Interviewer: The target is a bacterial nucleotidyltransferase family protein: MVTIREIEEKIKKNLPAIKNQFKVIEMGIFGSVVRNEQTRKSDIDILVVLEDEHNDLFNFIRLKNYLEDLFHKKVDLVMKEGIKPRIKDKILKEVQYV

The starting binder is a nanobody, numbered sequentially along its chain: EVQLVESGGGLVEAGGSLRLSCVASGLTIVIIFMAWFRQVPGQEREFVSHINWNRGTAYYADSVKGRFTISRDNAKNAMYLQMNELKPDDTAVYYCAAFGFPLDPDEPPGLVPFWGQGTQVTVSS

Structure prediction before any mutation:
Amino acid sequence: MVTIREIEEKIKKNLPAIKNQFKVIEMGIFGSVVRNEQTRKSDIDILVVLEDEHNDLFNFIRLKNYLEDLFHKKVDLVMKEGIKPRIKDKILKEVQYV
Amino acid sequence: EVQLVESGGGLVEAGGSLRLSCVASGLTIVIIFMAWFRQVPGQEREFVSHINWNRGTAYYADSVKGRFTISRDNAKNAMYLQMNELKPDDTAVYYCAAFGFPLDPDEPPGLVPFWGQGTQVTVSS
Repeated sequence: MVTIREIEEKIKKNLPAIKNQFKVIEMGIFGSVVRNEQTRKSDIDILVVLEDEHNDLFNFIRLKNYLEDLFHKKVDLVMKEGIKPRIKDKILKEVQYV
Repeated sequence: EVQLVESGGGLVEAGGSLRLSCVASGLTIVIIFMAWFRQVPGQEREFVSHINWNRGTAYYADSVKGRFTISRDNAKNAMYLQMNELKPDDTAVYYCAAFGFPLDPDEPPGLVPFWGQGTQVTVSS
């Protein structure tokens, strides 16, 4: 079972590469792992903002694949602009930025 | 459920032009990207172009760059592909795709794709 601390440490270690390769402005963790409600089968929920000139489908997919390889778990990668309207405030309050 | 309906395909002579349209309805997602892919029988689908839905930034495959222009009308939930200087090699079934995040808070928040049925483009020499 993956903890929020383990996820943060892996991201922190790789953050220079993540920002440089994928042009990430902002990255945060949210969902069940932040609430300590995750199960062994839980996906990891990651919030991201990409630079405007690299905010394209293929960069998004490549980042998702990179994170899944990093964590050895399925990642639900979400762009900040794609947060569901009805839960936007709740997610933004709980997100832990790295 | 998301439905994507393509139109505008057909038969055209080399050097001619066509304009494809894709209209999205039944939106159960927040659309982030829309795209055009094409497929020749016996081959894998090939990327043609995509557009960031809100920002309007467009990307093109090298093979169509300078000849094709993608655009969108957010108010109509529509995407277009203007295809100029068509070549026989552009002959394919063209598919509209939409990529977005589910609106239903009970669904997983990941990016999900939806595909249209395809429209045939045939370029004769």

Designer: All structures and outcomes here are computed predictions, not measurements, and real binding may differ.

Interviewer: The first replacement is Leu111Trp in the binder's CDR3 loop, where leucine rests against target Phe60. True or false: it is predicted to favor binding relative to the starting design, our reference.

Designer: False; it is predicted to disfavor binding. The variant has no reliable placement on the target, so I can only infer that tryptophan is too bulky for the space beside Phe60.

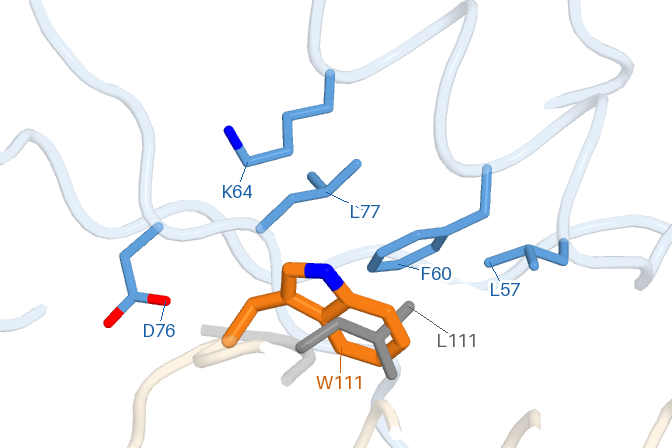
Leu111Trp, with the old side chain in gray, the new one in orange, and target residues including Phe60, Lys64 and Leu77 in blue. Throughout, dashed lines are the polar contacts of just the one model drawn; a bond that most other predictions lack is treated as absent in the text.

Interviewer: Thr57Gly changes a binder CDR2 residue with no consistent target contact. Is the variant expected to bind more strongly than the reference, or more weakly?

Designer: Neither; predicted binding is equivalent. Glycine makes no lasting contact either, so the threonine side chain seems dispensable. With a tie, the reference stays.

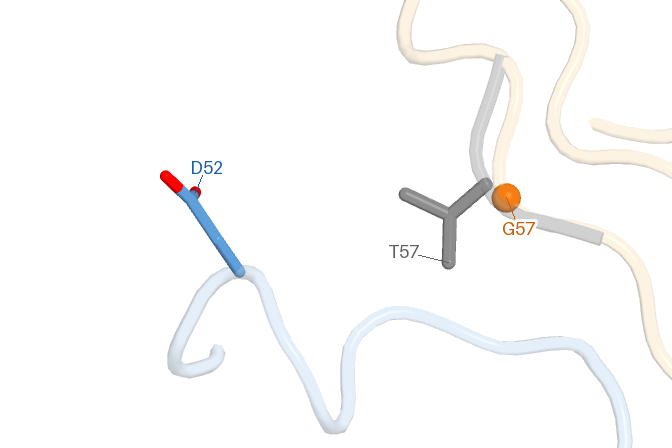
Thr57Gly, shown with target Asp52.

Interviewer: Asp104Ser replaces a CDR3 aspartate that has no regular partner on the target. Is it true that modelled binding would be unaffected?

Designer: Yes, essentially unaffected. Serine finds no partner either, which suggests that the negative charge matters little here.

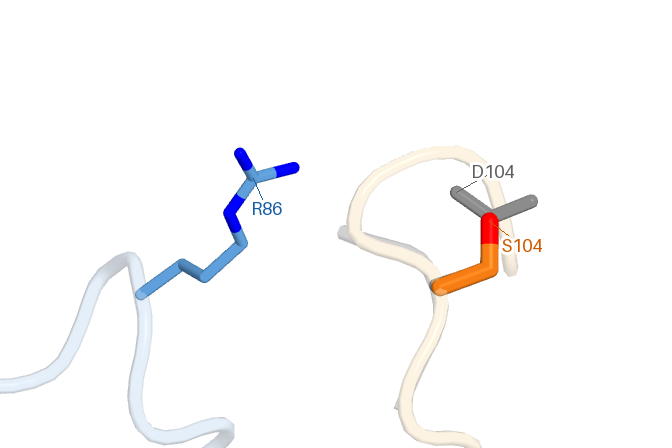
Asp104Ser, shown with target Arg86.

Interviewer: In CDR1, the binder's Phe33 lies against target Asn55, Asp56, Leu57, Phe60 and Met79. Does Phe33Ser enhance predicted binding?

Designer: No, it reduces it sharply, and the bound arrangement becomes uncertain. Small, polar serine probably cannot cover the hydrophobic patch formed by the target's Leu57, Phe60 and Met79.

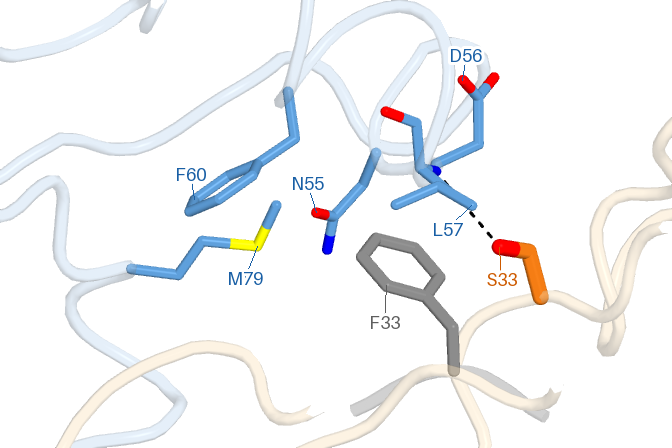
Phe33Ser, with target Asn55, Asp56, Leu57, Phe60 and Met79.

Interviewer: Phe101Arg replaces a CDR3 ring that contacts target Phe60, Val78, Met79 and Gly82. Is binding expected to be impaired?

Designer: Yes, impaired. No dependable model of the complex emerges, but burying a charge against such a nonpolar surface is likely to be costly.

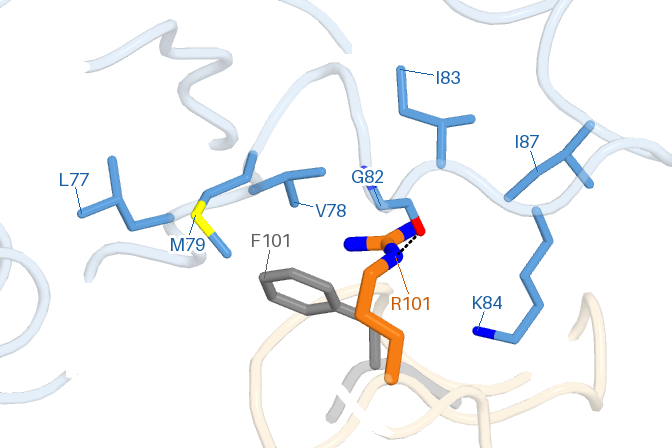
Phe101Arg, with target residues including Val78, Met79 and Gly82.

Interviewer: Glu107Ile and Gly110Ser come together in CDR3. The glutamate has no stable contact, and the glycine only grazes target Asp76 and Leu77. True or false: the pair is predicted to favor binding.

Designer: False; predicted binding is unaffected. Ile107 just reaches target Lys84, and Ser110 brushes target Asp76. Such marginal contacts probably bury too little surface to matter, and the starting design remains the reference.

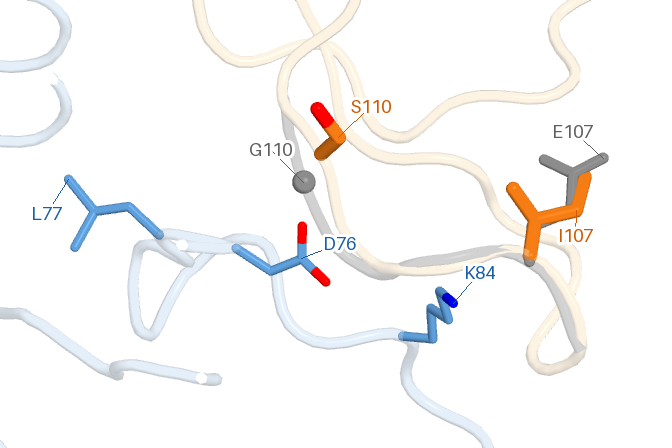
Glu107Ile and Gly110Ser, with target Asp76, Leu77 and Lys84.

Interviewer: Phe33Trp changes the CDR1 ring that covers target Asn55, Asp56, Leu57, Phe60 and Met79. Which describes the prediction: a stronger binder or a weaker one?

Designer: A much stronger predicted binder, which becomes the reference. Tryptophan keeps those contacts and adds a hydrogen bond to the backbone of target Asn55, although binder Ile32 loses touch with target Met79. The indole probably suits this site because it combines a broad nonpolar face with an NH donor that phenylalanine lacks.

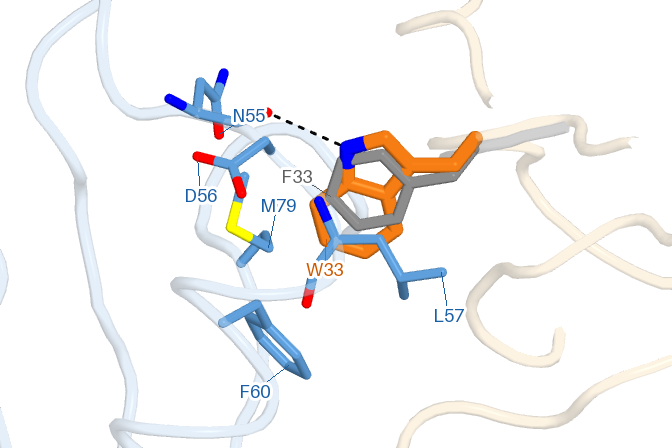
Phe33Trp, with target Asn55, Asp56, Leu57, Phe60 and Met79.

Interviewer: Asn52Gly removes a CDR2 side chain that hydrogen-bonds to the backbone of target Asn55. Would that leave computed binding unaffected?

Designer: Yes, essentially. That bond goes, as does the one from binder His50 to the backbone of target Leu57. Meanwhile, binder Leu103 meets target Pro85, and the backbones of binder Asp104 and Glu107 bond to target Lys84. The gains in CDR3 may offset the losses in CDR2. The reference keeps Asn52.

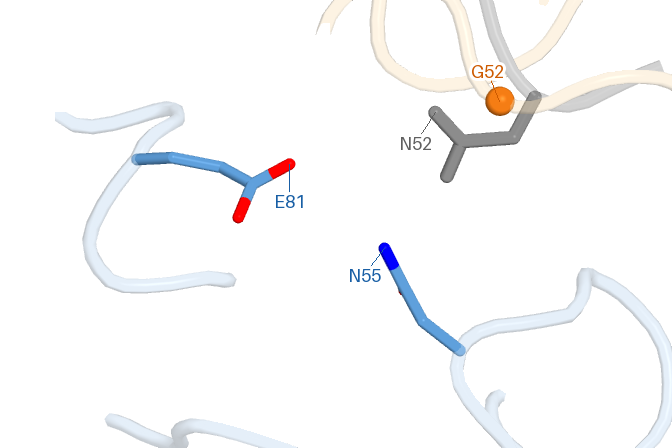
Asn52Gly, with target Asn55 and Glu81.

Interviewer: Tyr59Trp in CDR2 is paired with Pro109Asn in CDR3. In the reference, the tyrosine has no persistent contact, while the proline sits against target Phe30, Asp76 and Val78. Does this variant enhance predicted binding?

Designer: Yes, it does, and both replacements enter the reference. Trp59 lies against target Asn55 and Asp56, whereas Asn109 only skims target Asp45, Asp76 and Val78. Binder Arg55 now packs against target Asp52, and the backbone of binder Pro102 bonds to target Lys84, while binder Pro105 leaves target Ile87. The larger ring's reach may help, but neither replacement can be credited alone.

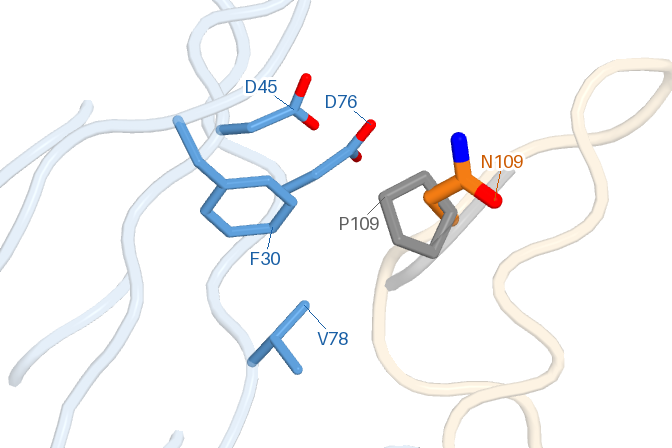
Pro109Asn, with target Phe30, Asp45, Asp76 and Val78.

Interviewer: The binder's Val30, in CDR1, touches target Gly82. Is modelled binding impaired by Val30His?

Designer: No, it is preserved. Histidine touches the same glycine, with some contacts gained and others lost elsewhere. This position seems to accommodate either shape, and valine stays.

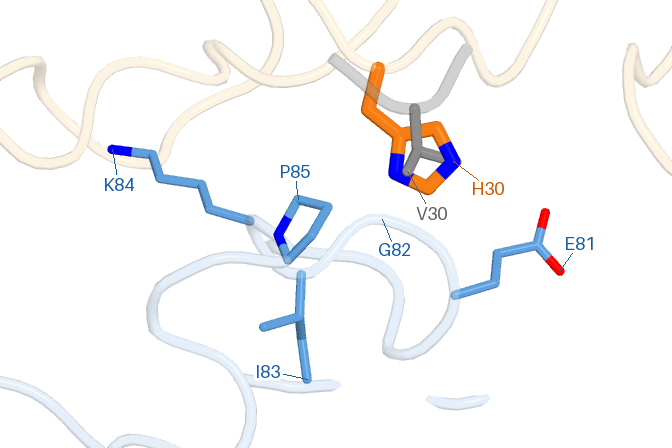
Val30His, with the target stretch from Glu81 to Pro85.

Interviewer: Arg55Asp and Trp59Tyr both alter CDR2. The arginine forms salt bridges with target Asp52 and Glu81, and the tryptophan contacts target Asn55 and Asp56. True or false: the pair is expected to favor binding.

Designer: False; binding is expected to stay about the same, so the reference stands. Binder Asp55 holds no contact, and Tyr59 keeps only target Asp56. CDR3 gains contacts with target Pro85 and Arg86, which might compensate. The salt bridges appear less essential than their charge pairing would suggest.

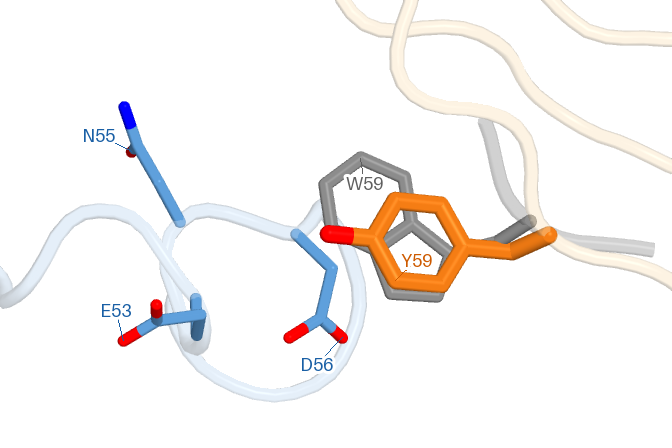
Trp59Tyr, with target Glu53, Asn55 and Asp56.

Interviewer: Ile32Pro in CDR1 comes with Phe101Tyr in CDR3. The isoleucine contacts target Glu81 and Gly82, and the phenylalanine contacts target Phe60, Val78, Met79 and Gly82. Is this a stronger or a weaker binder in the prediction?

Designer: A much weaker one. Pro32 has no lasting contact. Tyr101 touches target Phe60 and Val78 and bonds to the Met79 backbone, but binder Pro102 and Leu103 lose contacts. Proline restricts the backbone and might distort the loop beside binder Trp33, though this pair alone cannot separate the two effects.

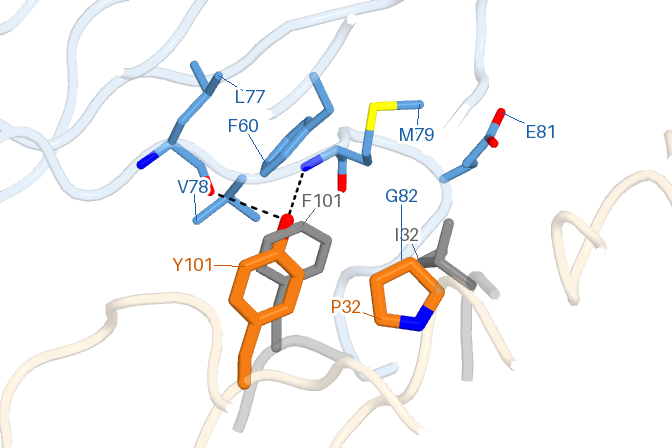
Ile32Pro and Phe101Tyr, with target residues including Phe60, Met79, Glu81 and Gly82.

Interviewer: Phe101Trp and Leu103Lys are combined in CDR3. The phenylalanine has those same partners, and the leucine lies against target Val78, Ile83 and Ile87. Is it true that predicted binding would be unaffected?

Designer: Yes, essentially, and neither is kept. Trp101 still covers target Phe60, Val78 and Met79, while Lys103 meets target Pro85 instead of the leucine's partners. Other contacts shift in both directions. Keeping an aromatic ring at 101 may be enough to hold this region together.

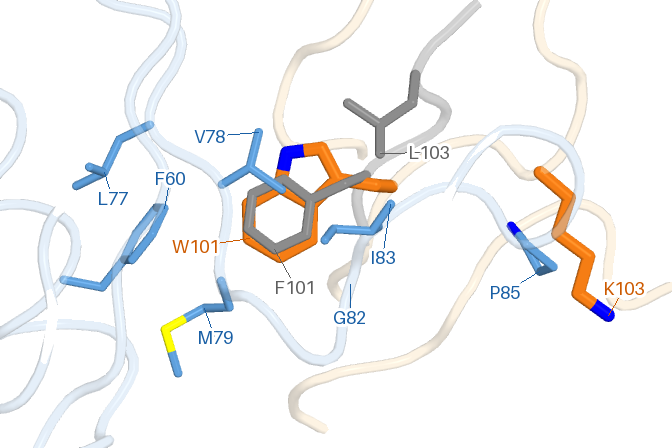
Phe101Trp and Leu103Lys, with target residues including Phe60, Val78, Met79, Ile83 and Pro85.

Interviewer: The binder's Asn109, in CDR3, lightly touches target Asp45, Asp76 and Val78. Does Asn109Tyr enhance computed binding?

Designer: No, it is unaltered, and asparagine stays. Tyrosine only grazes target Asp76 and Val78, so its ring apparently finds no pocket to fill.

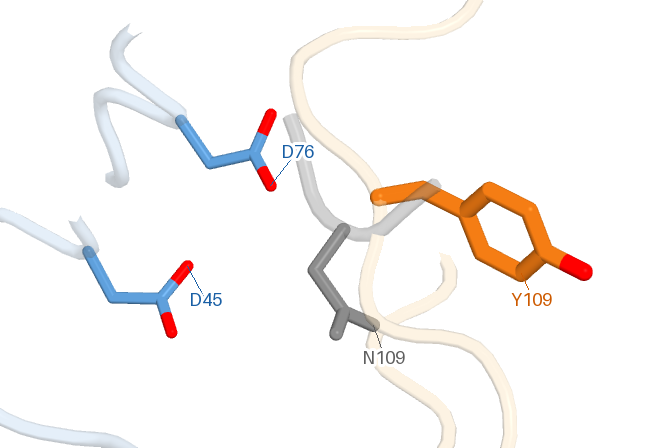
Asn109Tyr, with target Asp45 and Asp76.

Interviewer: Ile32Lys in CDR1 is paired with Trp59Tyr in CDR2. The isoleucine rests on target Glu81 and Gly82, the tryptophan on target Asn55 and Asp56. Is predicted binding impaired?

Designer: Yes, severely, and the complex is too uncertain for its contacts to explain why. Trp59Tyr is tolerated alongside Arg55Asp, so suspicion falls on Lys32, although it is not isolated. Position 32 may need compact nonpolar packing more than a positive charge near target Glu81.

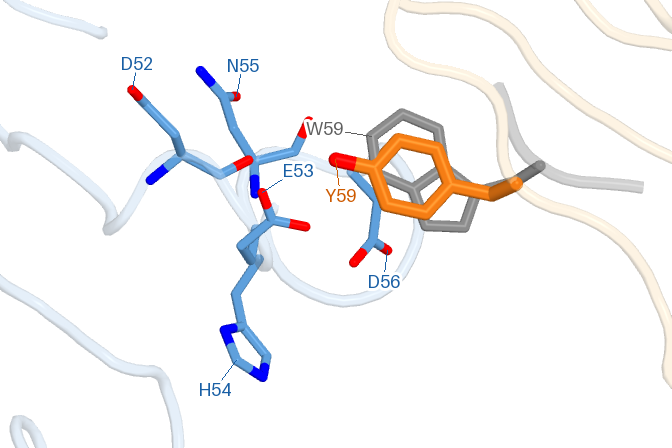
Trp59Tyr, with the target stretch from Asp52 to Asp56.

Interviewer: Trp33Phe restores the original CDR1 residue. The tryptophan bonds to the backbone of target Asn55 and packs against that residue, Asp56, Leu57, Phe60 and Met79. True or false: the reversal is predicted to favor binding.

Designer: False; it is predicted to disfavor binding strongly. Phenylalanine loses the hydrogen bond and the Phe60 contact, and among other shifts, binder Arg55 loses its salt bridge to target Glu81. Both the size and the NH of the indole probably matter.

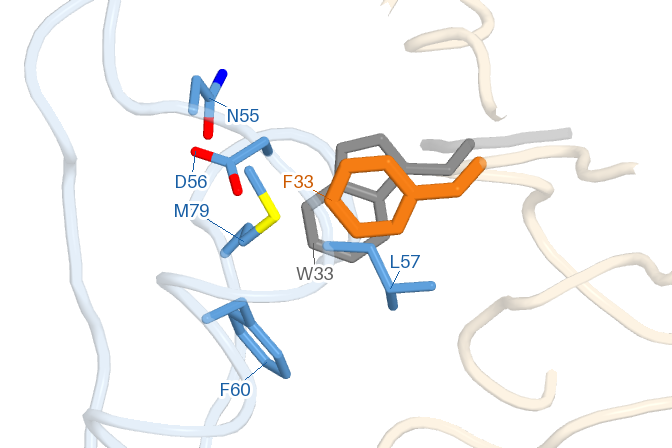
Trp33Phe, with target Asn55, Asp56, Leu57, Phe60 and Met79.

Interviewer: Phe101Tyr now comes alone, at the CDR3 ring that touches target Phe60, Val78, Met79 and Gly82. Is the expected binding stronger or weaker than that of the reference?

Designer: Stronger, and this variant becomes the reference. Tyrosine hydrogen-bonds to the backbones of target Leu77 and Met79, and packs against both as well as Val78 and Gly82. Nearby contacts also rearrange, with binder Leu103 and Pro105 reaching target Pro85 and Arg86. The hydroxyl probably satisfies backbone groups while the ring preserves nonpolar packing. This also points to Ile32Pro as the harmful member of the earlier pair.

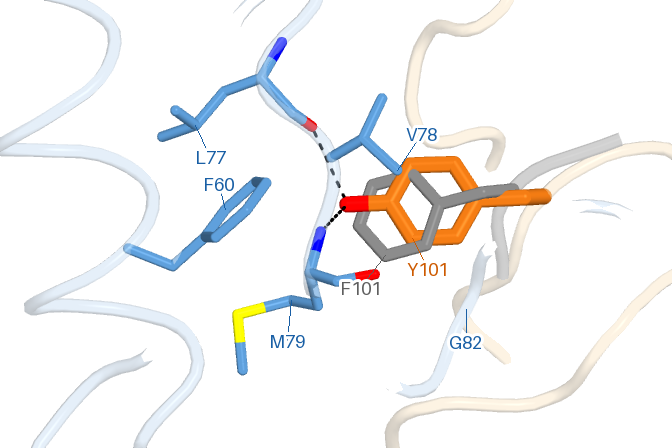
Phe101Tyr, with target Phe60, Leu77, Val78, Met79 and Gly82.

Interviewer: With Tyr101 in place, binder Trp33 still bonds to the target's Asn55 backbone and covers the patch around Leu57, Phe60 and Met79. Is it true that Trp33Phe would now leave predicted binding unaffected?

Designer: No, predicted binding drops steeply. The hydrogen bond and the Phe60 contact disappear again, and binder Tyr101 stops packing against target Met79. The tyrosine apparently cannot make up for the tryptophan, which stays.

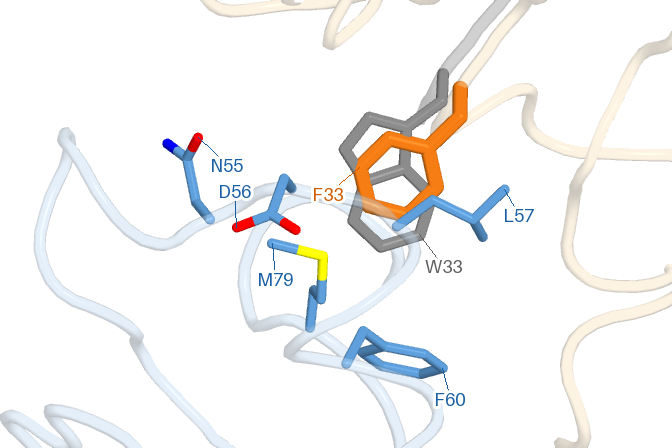
Trp33Phe, shown with target Asn55, Asp56, Leu57, Phe60 and Met79.

Interviewer: Which design comes out best overall?

Designer: The one carrying Phe33Trp, Tyr59Trp, Phe101Tyr and Pro109Asn. Its interface is modelled with confidence, and it is predicted to bind far better than the starting design.

Its sequence is: EVQLVESGGGLVEAGGSLRLSCVASGLTIVIIWMAWFRQVPGQEREFVSHINWNRGTAWYADSVKGRFTISRDNAKNAMYLQMNELKPDDTAVYYCAAFGYPLDPDEPNGLVPFWGQGTQVTVSS

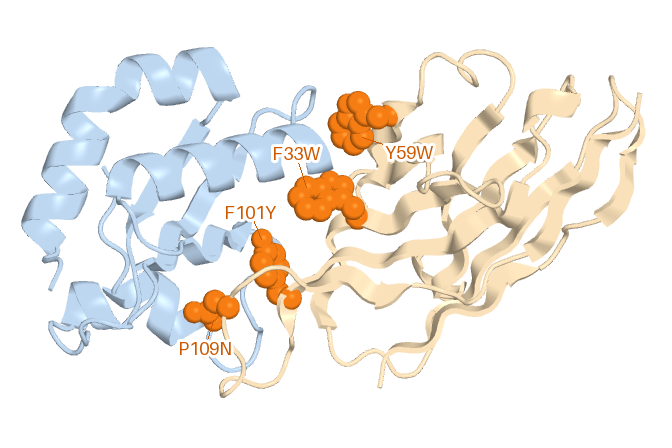
The whole final complex, with the target in pale blue, the binder in pale orange, and the side chains that differ from the start as orange spheres.

Interviewer: What does this target want from a binder?

Designer: The predictions favor aromatic side chains that cover the target's nonpolar surface around Leu57, Phe60, Val78 and Met79 while hydrogen-bonding to the adjacent backbone. Tryptophan at binder position 33 matters most, reaching target Asn55. Tyrosine at 101 follows, reaching target Leu77 and Met79. Binder Trp59 and Asn109 are favored as a pair, with their separate contributions unresolved.

Around that core, the predictions support keeping binder Ile32, and Leu111 against target Phe60. Binder Phe47, His50 and Phe99 also cover target Leu57 and Phe58, though no variant probes them.

They disfavor serine or phenylalanine at binder position 33, arginine at 101, tryptophan at 111, and proline or probably lysine at 32. The replacements at 30, 52, 55, 57, 103, 104, 107 and 110, some seen only in pairs, leave predicted binding about the same. Added bulk seems to pay where it improves packing and brings a polar group to a partner on the target.